# A helical minibinder against a YopX domain protein

The target is a YopX protein domain-containing protein from Ruminococcus champanellensis, or possibly one domain of it. All structures and binding outcomes here come from computer prediction, and none is measured in an experiment.

Target sequence: MQFYGVGTRFGGTDCFLDDCCKYNFWCMGNPNEKQMKLYEGINVGDILIAKKYRMKDGAAFVDVEAIGMVTDREFKHKSVPAKFTSDDIYGISVVWIKRFSDPISFSSKLSGLDFGGGKTCSIYSETSEKWIAMIEKMMKYDYPLAYDSDEDSDELVDQISSLDY

Starting binder, 90 residues: MLFFLVFEFKNLFFDILSMARNDKSLEDIFRRASKIFGKIMKKYKELEEKKEEDDDEDVEEEEEELEEEIEEAIKSMKKILKKVKKKKKK

This is the structural model for those sequences.
Amino acid sequence: MQFYGVGTRFGGTDCFLDDCCKYNFWCMGNPNEKQMKLYEGINVGDILIAKKYRMKDGAAFVDVEAIGMVTDREFKHKSVPAKFTSDDIYGISVVWIKRFSDPISFSSKLSGLDFGGGKTCSIYSETSEKWIAMIEKMMKYDYPLAYDSDEDSDELVDQISSLDY
Amino acid sequence: MLFFLVFEFKNLFFDILSMARNDKSLEDIFRRASKIFGKIMKKYKELEEKKEEDDDEDVEEEEEELEEEIEEAIKSMKKILKKVKKKKKK
Repeated sequence: MQFYGVGTRFGGTDCFLDDCCKYNFWCMGNPNEKQMKLYEGINVGDILIAKKYRMKDGAAFVDVEAIGMVTDREFKHKSVPAKFTSDDIYGISVVWIKRFSDPISFSSKLSGLDFGGGKTCSIYSETSEKWIAMIEKMMKYDYPLAYDSDEDSDELVDQISSLDY
Repeated sequence: MLFFLVFEFKNLFFDILSMARNDKSLEDIFRRASKIFGKIMKKYKELEEKKEEDDDEDVEEEEEELEEEIEEAIKSMKKILKKVKKKKKK
């Protein structure tokens, strides 16, 4: 099974994540060859992380906005708003497990996202074991507040992982 | 009652996901668990949306039916988790 980081902004500014959560999907427009190859490799049960790349005071951060699981390869155009039905849009069915009102922020160093992440709709494989383990905890537990630095992320994960359910 | 059942169900699935993530021999078991999870979570979301729009007695009946379905799904997930743990035994 695979984890994918995804963008939910057309043109880097027009966020459609709320629509994704409401209508149970994700999509991208005008994908390049690498993005198409990733999209074609997605299977049911794979995890999508909706996240936003940003810079603050010269440091790179990743804001995790939502986490979902792929439920069907088939994208039903009739089930989504008309703006997502263009021929150049490639979608997939998703149940969004977590939607963060206040995004959980991580240093890009911690996330393993030493990448040139797109400002528009994009998709890429998550391969950092530390980052994937963090995502698994975020799917299972509620976090307190998002932080502007990575200094508390490992402590927060450790505290949550010690909870007895 | 529904909230606590969903919470237990989600935790069982995430345990299966965590164990299967790095083990290709568990992929078929994981994909089966994923289908069950997807079905239940969609039904739960739809029911919660109906609760926000209406306080009708039909919602209460649907909630009871979903609770029974989740209880059955929890039993299935526990069997899957035991099978996954047995396969990962060293």

The binder meets the target with its first two helices. On the first, F14 and L17 lie against a patch that includes target I47, I97 and M139, while D15 and R21 form salt bridges to a target helix. On the second, F30 and R31 sit by target M1 and the stretch from N43 to D46, and F37 rests on target M69 and I97.

Each mutant is compared with the parent sequence, the best design up to that point. Mutations are always in the binder.

## The outer positions and the arginines

Does changing E to Q at position 49 and E to I at position 67 compromise binding? No, predicted binding is about the same. Neither position touches the target steadily before or after, which probably explains why removing these charges matters little. The parent sequence stays.

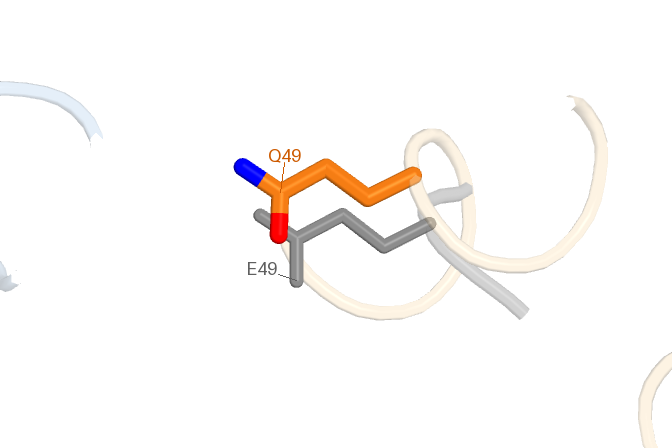
E to Q at position 49, with the old side chain gray and the new one orange; target residues, blue in the close-ups, are too distant to appear here. Each close-up shows one of several predicted models, with close polar atoms joined by dashes; a bond that most other predictions lack is treated as absent in the text.

Is the mutant with R to Q at position 31 expected to keep, gain or lose binding? It is likely to lose a great deal. R31 packs against target M1, N43 and V44, hydrogen bonds to the V44 backbone and forms a salt bridge with D46. The mutant cannot be placed with confidence, plausibly because glutamine is shorter and has no charge to offer the aspartate.

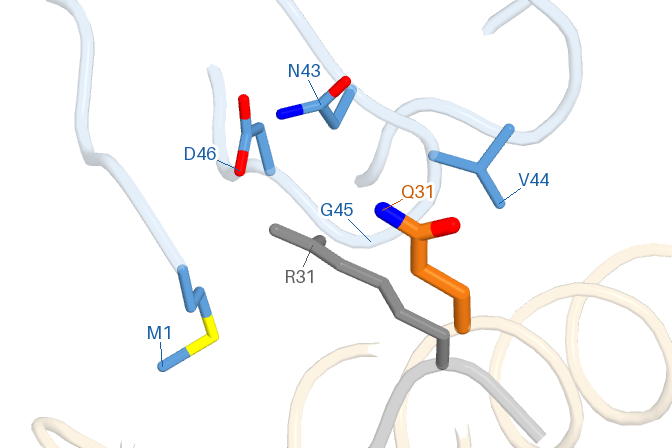
R to Q at position 31, beside target M1, V44 and D46.

Do F to M at position 14 and R to H at position 21 strengthen the binder's hold? No, predicted binding is far weaker. F14 covers target I97, M139 and K140, while R21 lies against target M1, F3 and I132 and pairs with E129 and E136. Methionine lacks the flat ring, and histidine is short and mostly neutral. No reliable pose emerges, and either mutation could be responsible.

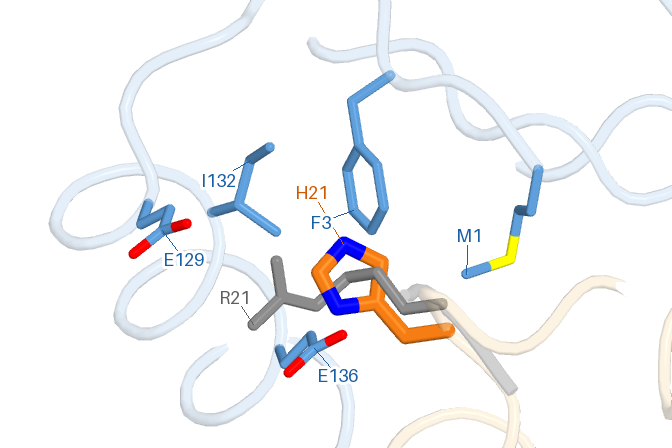
R to H at position 21, among target F3, E129, I132 and E136.

E to Q at position 49 with E to A at position 63: good idea or bad idea? Good idea, as predicted affinity rises. Neither glutamate has a steady target contact. Q49 now grazes target K22, and A63, on the third helix, stays clear. These contacts do not explain the gain, and neither mutation is tested alone. Both enter the parent sequence.

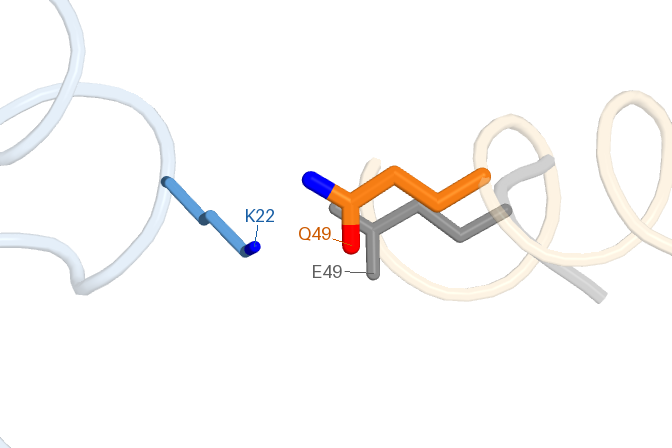
E to Q at position 49, near target K22.

How would R to F at position 31 change engagement with the target? It weakens modelled engagement sharply, leaving no dependable pose. Phenylalanine is large enough to cover nonpolar surface, but it can supply neither the hydrogen bond to target V44 nor the salt bridge to D46. Together with the glutamine mutant, this suggests that the site needs arginine's reach and charge.

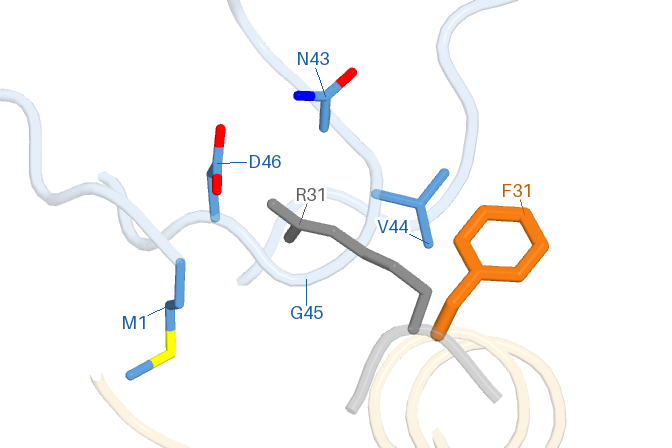
R to F at position 31, facing target M1, V44 and D46.

## Along the two contact helices

Is binding compromised by E to Y at position 27 and M to R at position 41? Yes, severely, in the prediction. On the second helix, E27 hydrogen bonds to the backbone of target M1, and M41 just brushes target V95. The mutant's position is uncertain. Losing a carboxylate by the target's amino terminus may hurt, as may a long, positive side chain near the valine.

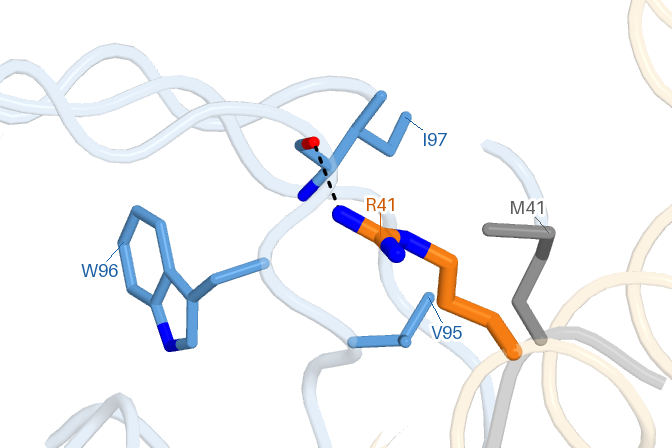
M to R at position 41, near target V95, W96 and I97.

What should we expect from K to Q at position 24 with F to L at position 30? Binding is likely to drop. Position 24 has no steady target contact either way. F30 packs on target M1 and G45, whereas L30 reaches only M1.

Elsewhere, binder K35 and M41 pick up target V44 and I97, but binder L17, S18 and R21 lose contacts with target I47, E136 and M1, respectively. The smaller leucine may let the binder shift, though the pairing leaves the cause open.

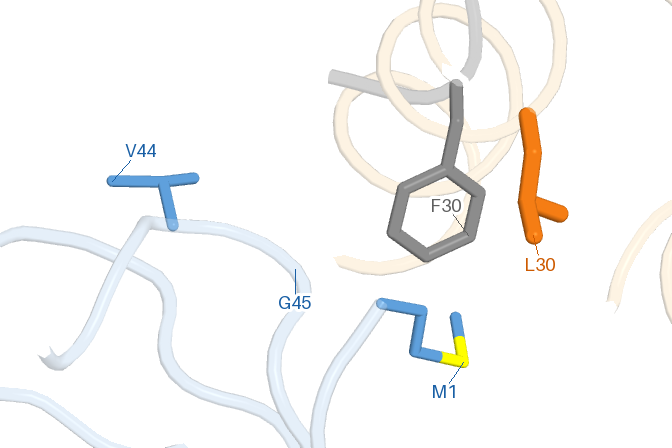
F to L at position 30, beside target M1, V44 and G45.

Does S to I at position 18 tighten the binder's grip? No, predicted binding gets weaker. The serine hydroxyl on the first helix hydrogen bonds to target E136. Isoleucine packs against target E136 and Y165 but cannot make that bond. Binder R31 also loses its packing on target M1 and V44, and binder K42 leaves target V95. A small hydrogen bond donor seems to suit this spot better than nonpolar bulk.

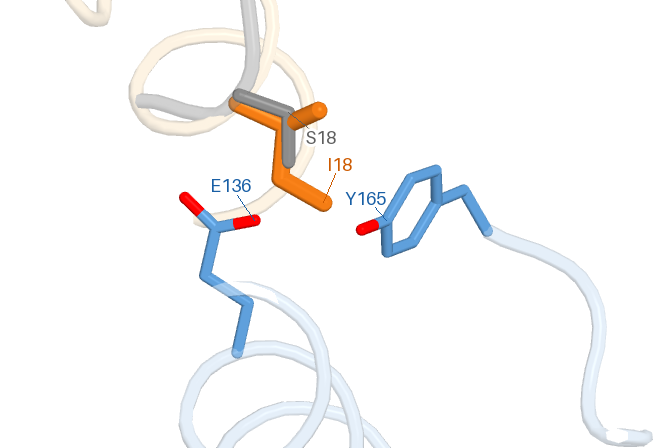
S to I at position 18, next to target E136 and Y165.

Is it a good idea to combine L to W at position 17 with E to F at position 27? It is a bad one, with a steep fall in predicted binding. L17 fits among target M1, I47 and E136, where tryptophan may be too bulky. Phenylalanine cannot keep E27's hydrogen bond to the target M1 backbone. Without a trustworthy pose, the two effects cannot be separated.

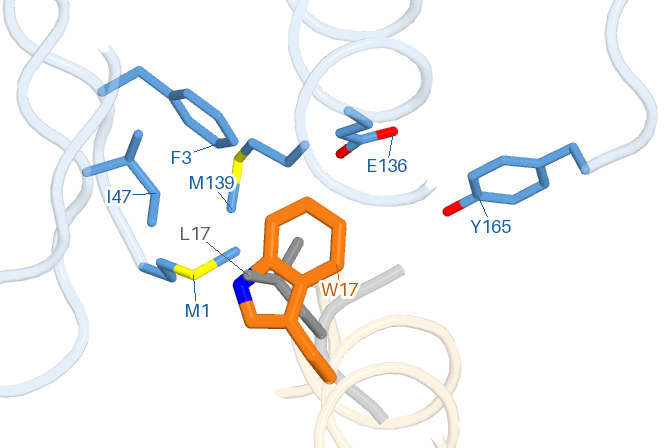
L to W at position 17, among target M1, F3, I47, E136 and M139.

How would F to V at position 13 and S to D at position 34 affect engagement? They are predicted to weaken it greatly, and the arrangement becomes doubtful. F13 and S34 approach target M69 from different helices, and S34 also touches target V44. Valine may leave a gap, while aspartate would press a charge against nonpolar side chains. Either could account for the loss.

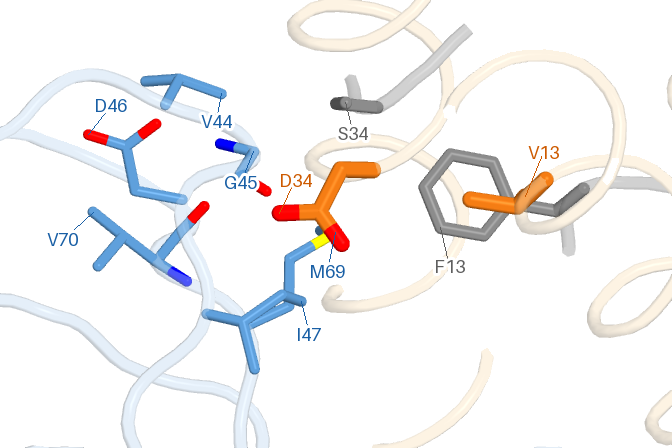
S to D at position 34 and F to V at position 13, laid onto the parent's pose, with target V44, D46, I47 and M69.

Do E to F at position 27 and R to T at position 31 compromise binding? Yes, computed binding is much poorer, with no convincing pose. Phenylalanine cannot hydrogen bond to target M1, and threonine is too short and uncharged to replace arginine at target D46. The change at 31 might suffice, given the single mutants there.

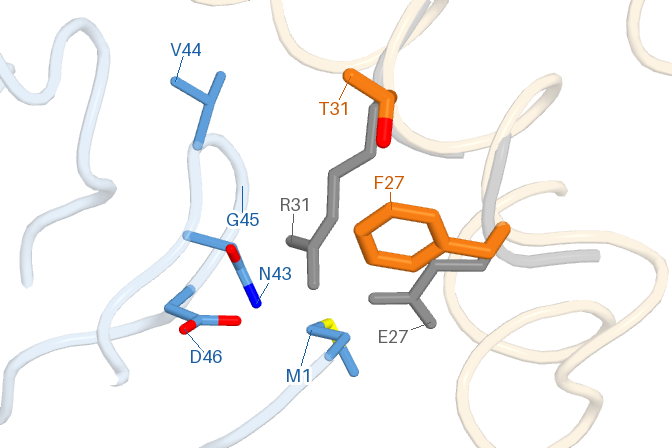
R to T at position 31 and E to F at position 27, by target M1, V44 and D46.

Should S to N at position 18 with K to D at position 35 keep, gain or lose binding? A large loss is likely. Asparagine can donate a hydrogen bond, but it may not meet target E136 as the smaller serine does. K35 only skims target V44, yet aspartate reverses its charge near an acidic part of the target. Both ideas are tentative, since the mutant has no secure placement.

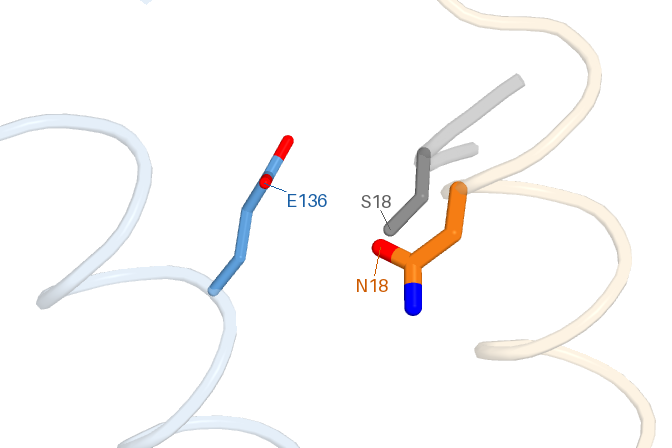
S to N at position 18, beside target E136.

## The second helix and the target's strands

Do R to L at position 31 and F to R at position 37 strengthen the hold? No, modelled binding is far weaker and the pose is unresolved. Leucine cannot make R31's polar links to target V44 and D46. Arginine at 37 brings a charge to where a ring lies on target M69 and I97. Both look like mismatches, though their shares are unknown.

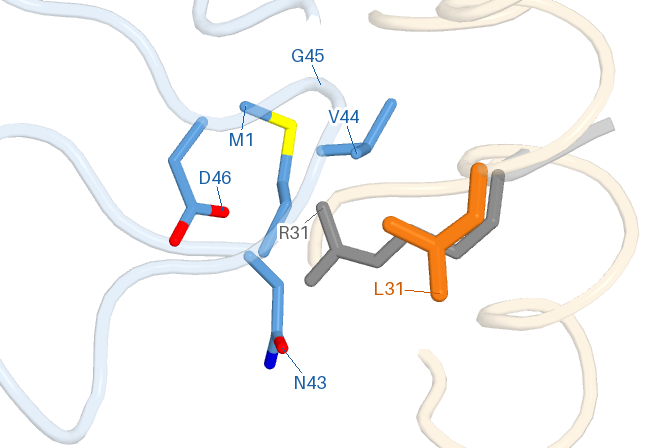
R to L at position 31, laid onto the parent's pose, near target M1, V44 and D46.

M to Q at position 41: good or bad for binding? Bad, as predicted binding drops a long way. Both side chains touch target V95 only lightly, so the local contacts do not explain the result. Farther off, binder L17 leaves target I47, binder S18 loses its hydrogen bond to target E136, and binder R31 leaves target M1, suggesting a wider shift.

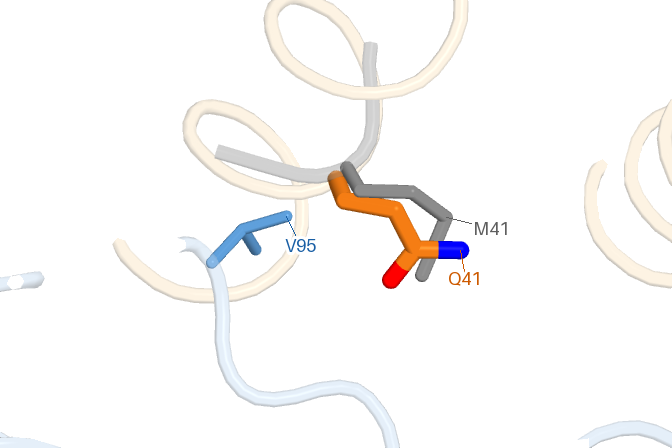
M to Q at position 41, next to target V95.

How does F to Y at position 30 change engagement? It strengthens predicted engagement. Tyrosine keeps the ring's packing on target M1 and G45 and adds a hydrogen bond to the G45 backbone. Binder K45 also gains a hydrogen bond to the backbone of target W96. Glycine leaves its backbone accessible, which probably gives the new hydroxyl a ready partner. Y30 joins the parent sequence.

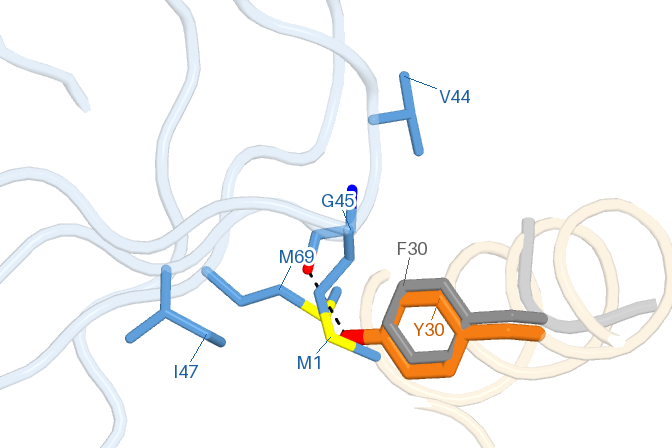
F to Y at position 30, with target M1, G45, I47 and M69.

Is binding compromised by F to Y at position 13 and R to A at position 21? Yes, the predicted loss is large, and the binder has no reliable placement. Alanine removes the long side chain that packs on target F3 and I132 and bridges to E129 and E136. That seems the likelier cause, but a new hydroxyl at 13, near target M69, could also contribute.

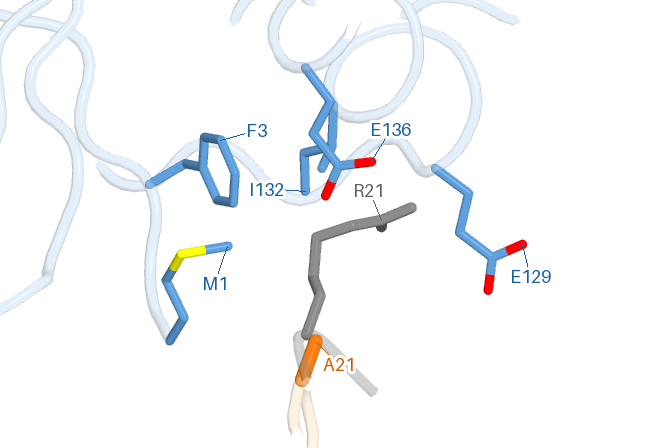
R to A at position 21, among target F3, E129, I132 and E136.

Would M to E at position 41 keep, gain or lose binding? It is likely to keep it at about the same level. Glutamate packs against target V95, which methionine only brushes. The contacts do not explain why it is tolerated when glutamine, in an earlier parent, is not, but a simple need for a nonpolar residue does not fit. The parent sequence retains M41.

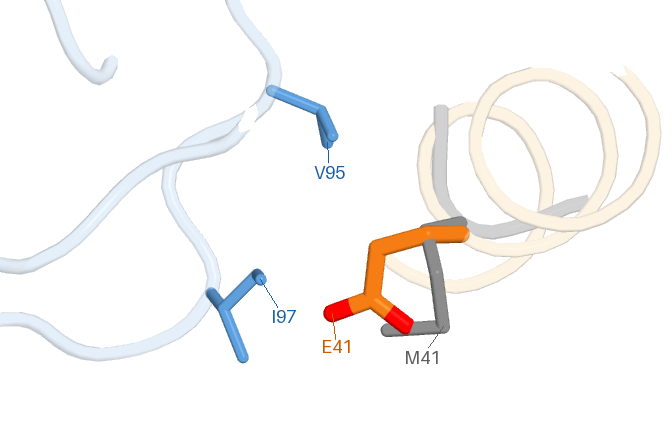
M to E at position 41, near target V95 and I97.

## What the target wants from a binder

The best design carries F to Y at position 30, E to Q at position 49 and E to A at position 63. Its predicted binding is far better than the starting design's, and its interface is modelled with confidence.

Final sequence: MLFFLVFEFKNLFFDILSMARNDKSLEDIYRRASKIFGKIMKKYKELEQKKEEDDDEDVEEEAEELEEEIEEAIKSMKKILKKVKKKKKK

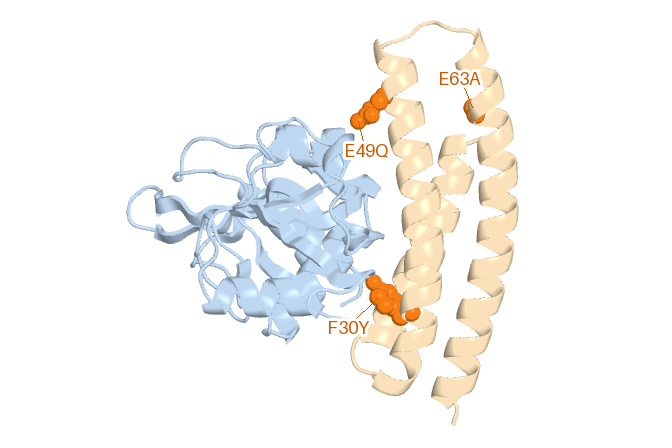
The final complex, with the target pale blue, the binder pale orange and the side chains that differ from the start as orange spheres.

Single mutants give the clearest guidance. The predictions favor arginine at binder position 31, reaching target D46 and the V44 backbone. They favor tyrosine at 30, which both packs and hydrogen bonds at target G45, and serine at 18, facing target E136.

Paired mutants suggest, less firmly, keeping binder R21 for target E129 and E136, and binder E27 for the target M1 backbone. They also support binder F13, F14, L17 and F37 over the nonpolar surface of target I47, M69, I97 and M139, with a small, uncharged residue at 34. Binder D15 and K45 make polar contacts but are untested.

The predictions argue against replacing either interface arginine, adding bulk at 17 or 18, putting charge against target M69, and using glutamine at 41, where even a lightly touching side chain can matter.